# Shaping a minibinder for a Bradyrhizobium DUF6314 protein

## The starting design

The starting design is a 66-residue minibinder that lies across the strands of a DUF6314 domain-containing protein from Bradyrhizobium.

Target sequence, possibly a single domain of the protein: MNETVIDGWGDASEVAEKLAGSWSFNRVIEGQGTMQGVAIVTPSDKGGLAYREQGNLKLLNGTELQAEREYIFSKSDRGFEVFFNENPPRLFHDISLSATVGGDLSGSAVHLCNLDNYQSTYNFLPDGRFVVRHVVSGPRKGYTMTTTYTRVARRSGPTAQR

Starting binder: GRRTAVKVSVPLERADEVERELRASASAELPRFILEAMRAYLDSRPPSDGQVTILLSEDNGLFPLP

Every structure and binding effect described here is predicted by computation, not measured.

The binder's first strand pairs with the target's backbone at Gln66 and Glu68. Its first helix runs past target Asn61 and Thr63, its second rests on target Leu57 and Leu59, and its C-terminal tail lies among the target's aromatic side chains. Each step edits the template, meaning the best design so far.

## The second helix and the loop beyond

Q: Binder Glu29, in the second helix, only grazes target Gln32, Arg140, Lys141 and Gly142. What is the expected binding outcome of E29P?

A: Probably diminished binding, so the template stays. The variant has no reliable pose to inspect. Proline lacks a backbone NH and restricts the chain, which may disturb how this helix meets the target.

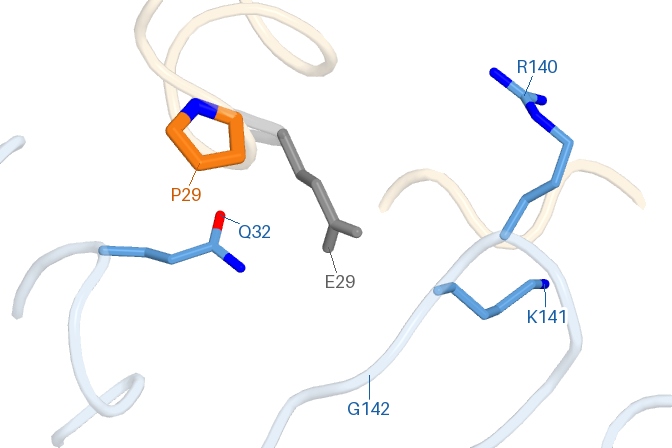
E29P overlaid on the template's pose, with the old side chain in gray, the new one in orange, and target Gln32, Arg140, Lys141 and Gly142 in blue. These views use one predicted model apiece and draw its polar contacts as dashes; the text counts only contacts that most of the models share.

Q: Binder Asn60 sits in a loop and makes no lasting contact with the target. True or false: the N60E variant is predicted to bind less tightly than the template.

A: False; predicted binding is roughly equal, and the edit is dropped. Glu60 finds no steady partner either, which probably explains why the added charge matters little. Binder Phe63 loses its backbone hydrogen bond to target Tyr143, and binder Pro66 leaves target Phe92, at no evident cost.

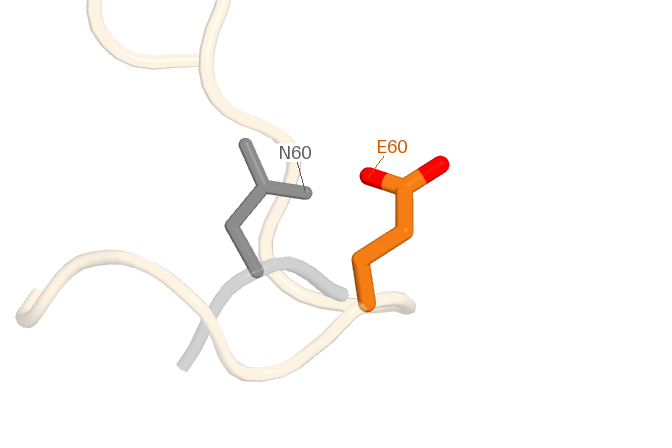
N60E, with no target residue near enough to draw.

## The first helix

Q: Binder Glu21 hydrogen-bonds to target Thr63 and, through its backbone, to target Asn61. If I introduce E21L, does predicted binding go down?

A: No, it holds steady, and the template stays. Leu21 keeps the backbone bond but cannot bond to Thr63, suggesting that this side-chain interaction is dispensable. Elsewhere, binder Glu29 gains contact with target Gly142, while binder Ile34 loses target Leu59 and binder Phe63 loses its bond to target Tyr143.

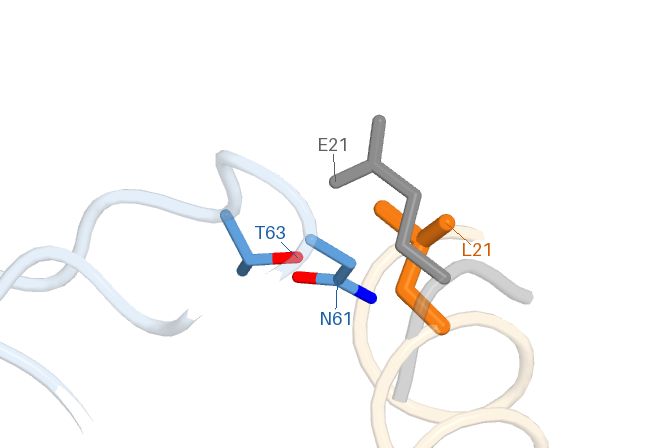
E21L beside target Asn61 and Thr63.

Q: Would E21S, replacing that same glutamate next to target Asn61 and Thr63, strengthen the modelled grip?

A: No, modelled binding stays roughly where it is, and Glu21 remains. Ser21 keeps the backbone bond and uses its hydroxyl to reach both Asn61 and Thr63. With acidic, hydrophobic and small polar residues faring alike, the side chain here seems to matter little.

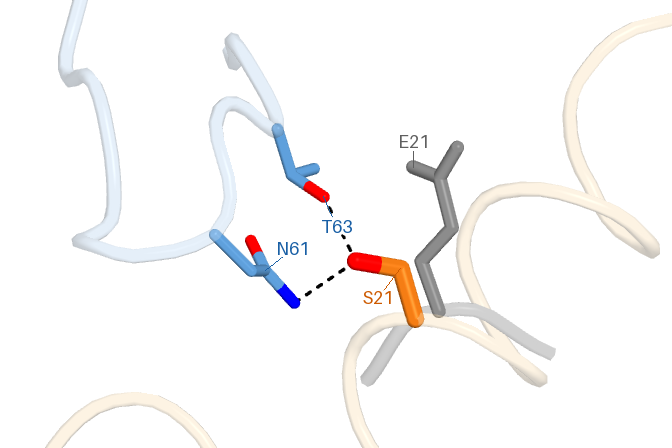
E21S beside target Asn61 and Thr63.

## The strand and its surroundings

Q: Binder Val6, in the first strand, rests against target Arg69. Which tag fits the prediction for V6T: better, worse or tie?

A: Better, by a large margin, and V6T enters the template. Thr6 itself only brushes target Glu68 and Arg69. In the tail, binder Leu65 gains a backbone hydrogen bond to target Arg69 and binder Pro66 settles against target Tyr118, while binder Phe63 and Pro64 give up interactions with target Tyr143. Threonine keeps valine's strand-friendly branching and may suit these charged neighbors better, but the contacts do not explain so large a gain.

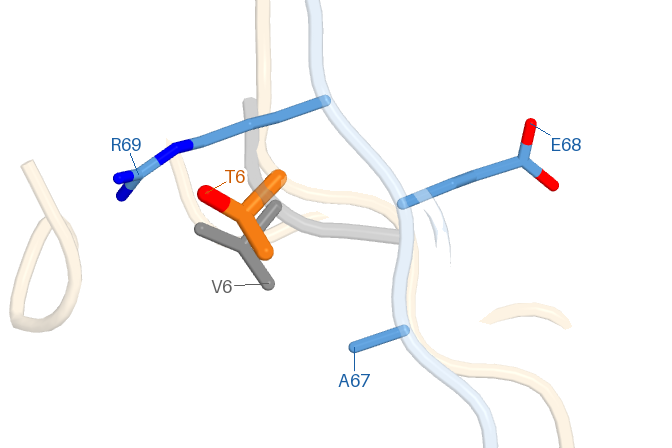
V6T alongside target Ala67, Glu68 and Arg69.

Q: Binder Ser25, in the first helix, hydrogen-bonds to target Asn61. What is the expected binding outcome of S25L?

A: Probably diminished binding, so Ser25 stays. Leu25 presses against target Leu59 and Asn61 but cannot make the hydrogen bond. Binder Ile34 also loses target Leu59, and binder Pro66 loses target Tyr118. The bulkier side chain may be displacing useful packing as well as removing a polar interaction.

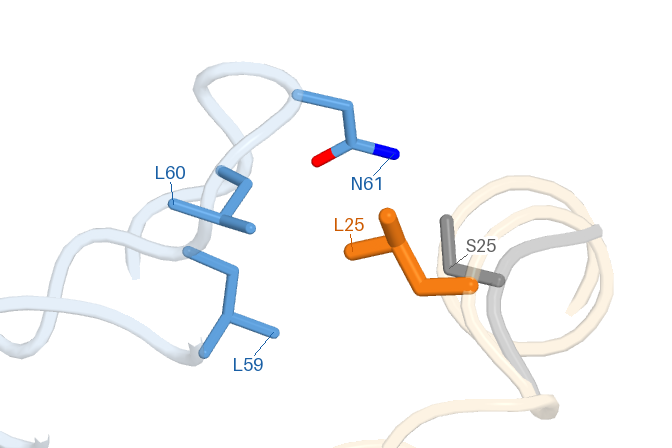
S25L near target Leu59, Leu60 and Asn61.

## The two ends of the chain

Q: Binder Arg3, in the N-terminal loop, leans on target Glu86 and forms a salt bridge with it, but also lies near the like charge of target Arg90. True or false: R3P is predicted to bind less tightly than the template.

A: True, it is predicted to bind less tightly, and Arg3 is retained. Pro3 makes only glancing contact with Glu86. Losing the salt bridge, perhaps along with some loop flexibility, seems to outweigh any relief from repulsion.

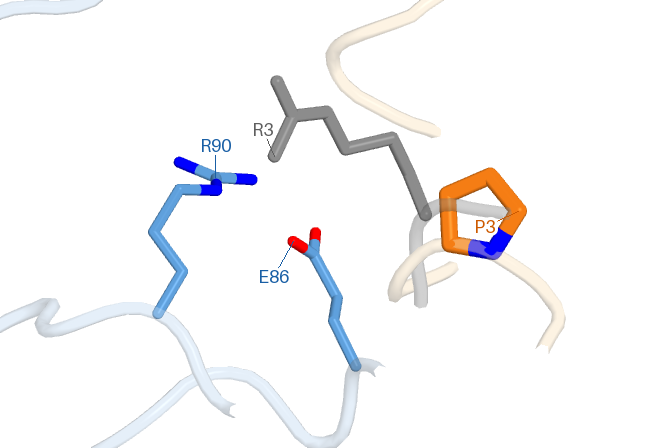
R3P near target Glu86 and Arg90.

Q: Binder Pro64, in the tail, makes a backbone hydrogen bond to target Tyr143. If I introduce P64Y, does predicted binding go down?

A: No, it goes up, and P64Y joins V6T in the template. Tyr64 keeps the backbone bond and packs against target Gln32, Lys141 and Tyr143, while binder Leu65 gains contact with target Ile29. The broad aromatic ring probably covers surface that proline cannot reach. At the other end, binder Arg3 moves away from target Arg90, and binder Thr4 loses a hydrogen bond to the backbone of target Asn85.

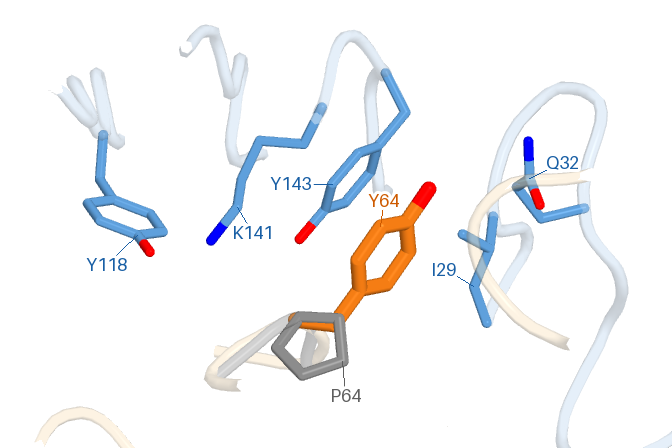
P64Y among target Ile29, Gln32, Tyr118, Lys141 and Tyr143.

## Around the target's leucines

Q: Binder Ala28, in the loop just before the second helix, is only lightly in touch with target Gln32. Would A28L strengthen the modelled grip?

A: No, it greatly weakens the modelled grip, and Ala28 stays. The variant cannot be placed with confidence, so the cause is uncertain. This short connecting loop may have no room for leucine.

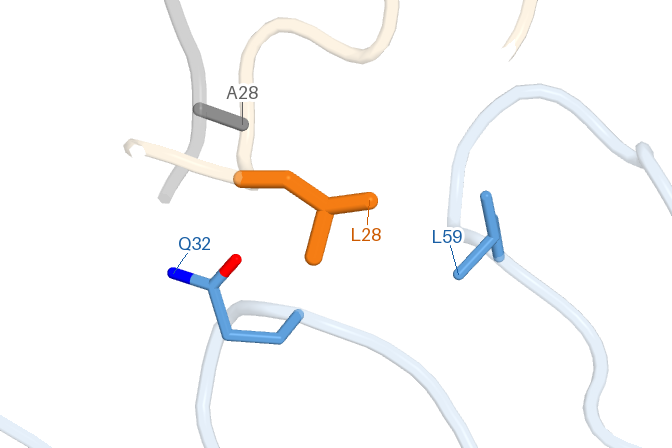
A28L overlaid on the template's pose, near target Gln32 and Leu59.

Q: Binder Val8, in the first strand, nestles against target Leu65. Is V8S predicted to be better, worse or a tie?

A: Much worse, with no dependable pose, so Val8 stays. Serine is smaller, polar and less suited to a strand. It probably gives up the hydrophobic contact and loosens the neighboring backbone pairing.

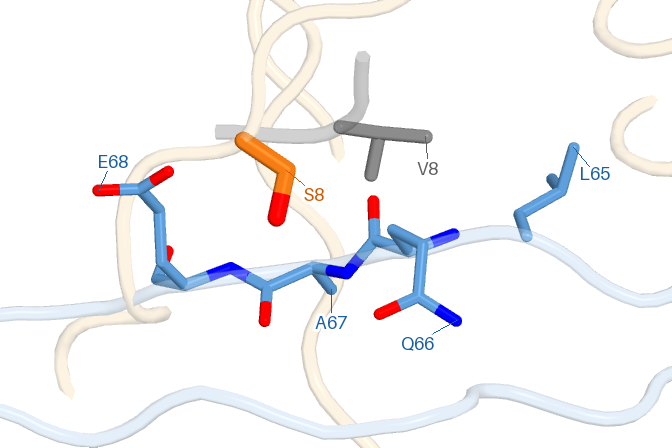
V8S overlaid on the template's pose, beside target Leu65, Gln66, Ala67 and Glu68.

Q: In the current template, binder Glu29 bonds through its backbone to target Gln32, lies against target Lys141 and hydrogen-bonds to the backbone of target Gly142. What is the expected binding outcome of E29P in this setting?

A: Probably greatly diminished binding, and Glu29 stays. Again no trustworthy pose emerges. Proline may distort the helix as before, and the larger penalty could reflect that Glu29 now has more interactions to lose.

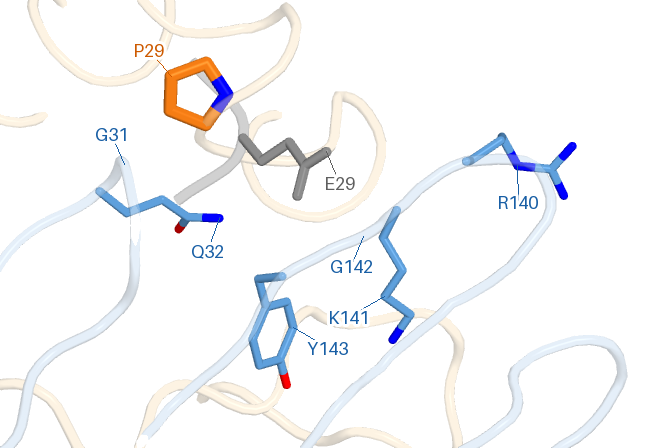
E29P near target Gly31, Gln32, Arg140, Lys141, Gly142 and Tyr143.

Q: Binder Ile34, in the second helix, sits against target Leu59 and Leu65. True or false: I34W is predicted to bind less tightly than the template.

A: True, predicted binding is far weaker, and Ile34 stays. The model offers no convincing placement. Tryptophan is hydrophobic too, but its large, rigid rings probably do not fit where isoleucine meets these leucines.

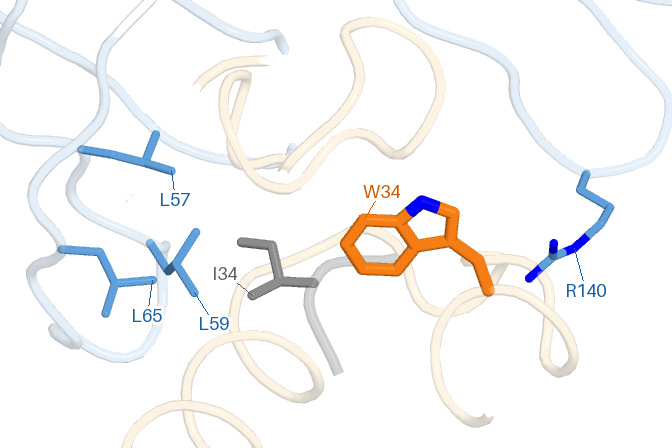
I34W overlaid on the template's pose, with target Leu57, Leu59, Leu65 and Arg140.

## Charged residues in the loops

Q: Binder Glu58, in the loop leading to the tail, forms a salt bridge with target Arg90, hydrogen-bonds to target His111 and touches target Cys113. If I introduce E58Y, does predicted binding go down?

A: Yes, it drops sharply, and the edit is discarded. The variant's pose is unresolved. Tyrosine removes the negative charge and adds bulk, which likely spoils a site suited to a carboxylate.

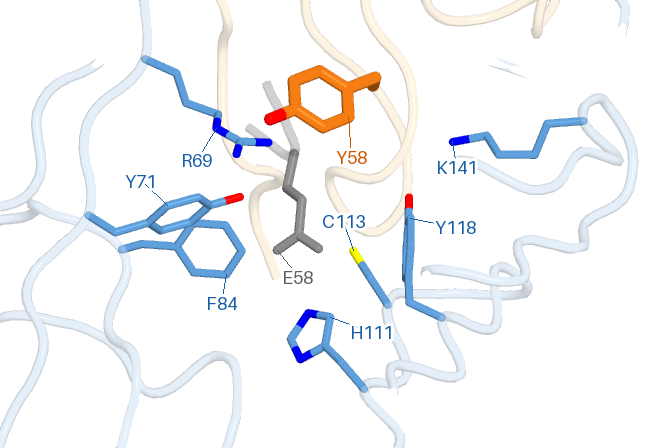
E58Y overlaid on the template's pose, among target Arg69, Tyr71, Phe84, His111, Cys113, Tyr118 and Lys141.

Q: Binder Arg2, in the N-terminal loop, has no consistent partner on the target. Would R2E strengthen the modelled grip?

A: No, the modelled grip is far weaker, so Arg2 stays. The pose shifts, with Glu2 just skimming target Glu86. Binder Thr4 gains hydrogen bonds to target Asn85 and Glu86, but binder Arg3 approaches target Arg90. Binder Glu36 loses its salt bridge to target Arg140, and binder Glu29 and Phe63 lose backbone bonds to target Gln32 and Lys141, respectively. Reversing a charge near acidic Glu86 may drive the shift, although so faint a contact leaves that uncertain.

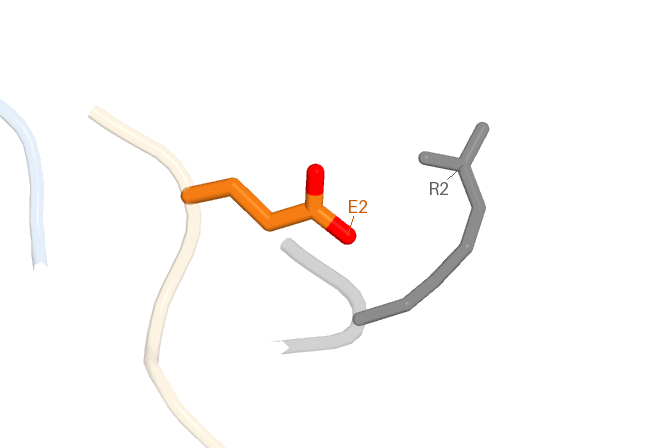
R2E with the template overlaid on the variant's pose and no target residue near enough to draw.

## Strand and helix faces

Q: Binder Lys7 pairs backbone to backbone with target Glu68 and also rests against that residue. Which tag fits the prediction for K7F: better, worse or tie?

A: Worse, by a wide margin, and Lys7 stays. The variant's placement is unreliable. Phenylalanine could in principle keep the backbone pairing, so the likelier problem is trading a flexible, positive side chain for a bulky, nonpolar one beside an acid.

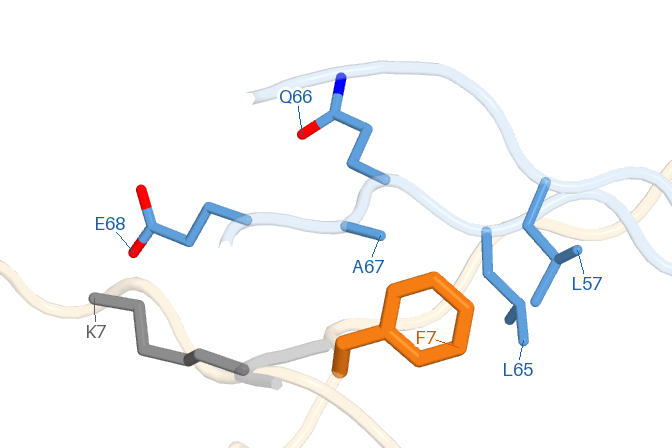
K7F with target Leu57, Leu65, Gln66, Ala67 and Glu68.

Q: Binder Phe33, in the second helix, lies against target Arg140 and Lys141. What is the expected binding outcome of F33D?

A: Probably greatly diminished binding, with no credible pose, so Phe33 stays. Although an acid might seem to suit these basic residues, the ring probably supplies packing against their long side chains that aspartate cannot replace. Aspartate may also destabilize the helix.

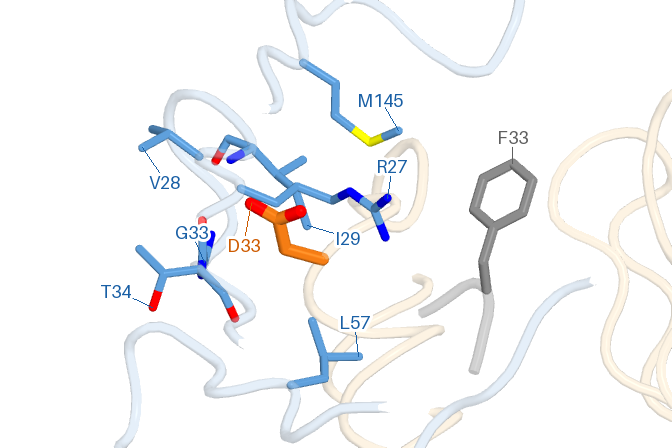
F33D overlaid on the template's pose, with target Arg27, Val28, Ile29, Gly33, Thr34, Leu57 and Met145.

## The resulting complex

The best design carries V6T and P64Y. It is predicted to bind far better than the starting design, with a confidently modelled interface.

Final binder: GRRTATKVSVPLERADEVERELRASASAELPRFILEAMRAYLDSRPPSDGQVTILLSEDNGLFYLP

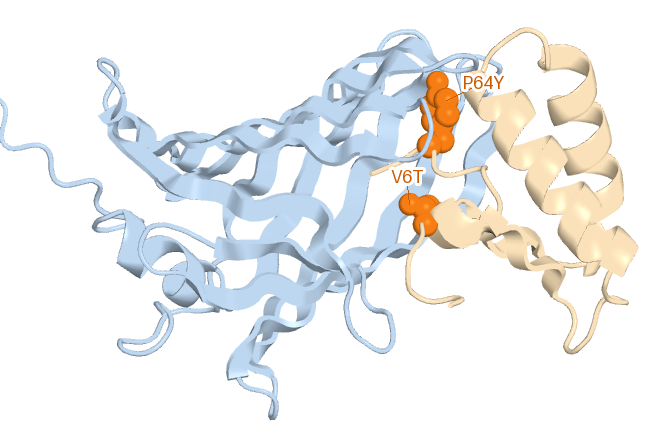
The whole final complex, with the target in pale blue, the binder in pale orange and the side chains changed by V6T and P64Y as orange spheres.

## What this target wants

The predictions favor a binder strand paired with target Gln66 and Glu68, with threonine rather than valine at binder position 6, lysine at 7 and a hydrophobic valine at 8. The target's patch of Leu57, Leu59 and Leu65 is covered by aliphatic side chains: binder Val8 and Ile34, along with the untested Val18 and Leu30. Aromatic rings suit binder position 33, against target Arg140 and Lys141, and position 64, against target Gln32, Lys141 and Tyr143.

Among polar residues, the predictions favor binder Glu58 facing target Arg90 and His111, Ser25 beside target Asn61, Glu29 near target Lys141 and Gly142, and arginines at binder positions 2 and 3. Binder positions 21 and 60 tolerate the substitutions tried.

They argue against proline at binder positions 3 and 29, added bulk at 25, 28 and 34, aromatic rings at 7 and 58, serine at 8, and acids at 2 and 33.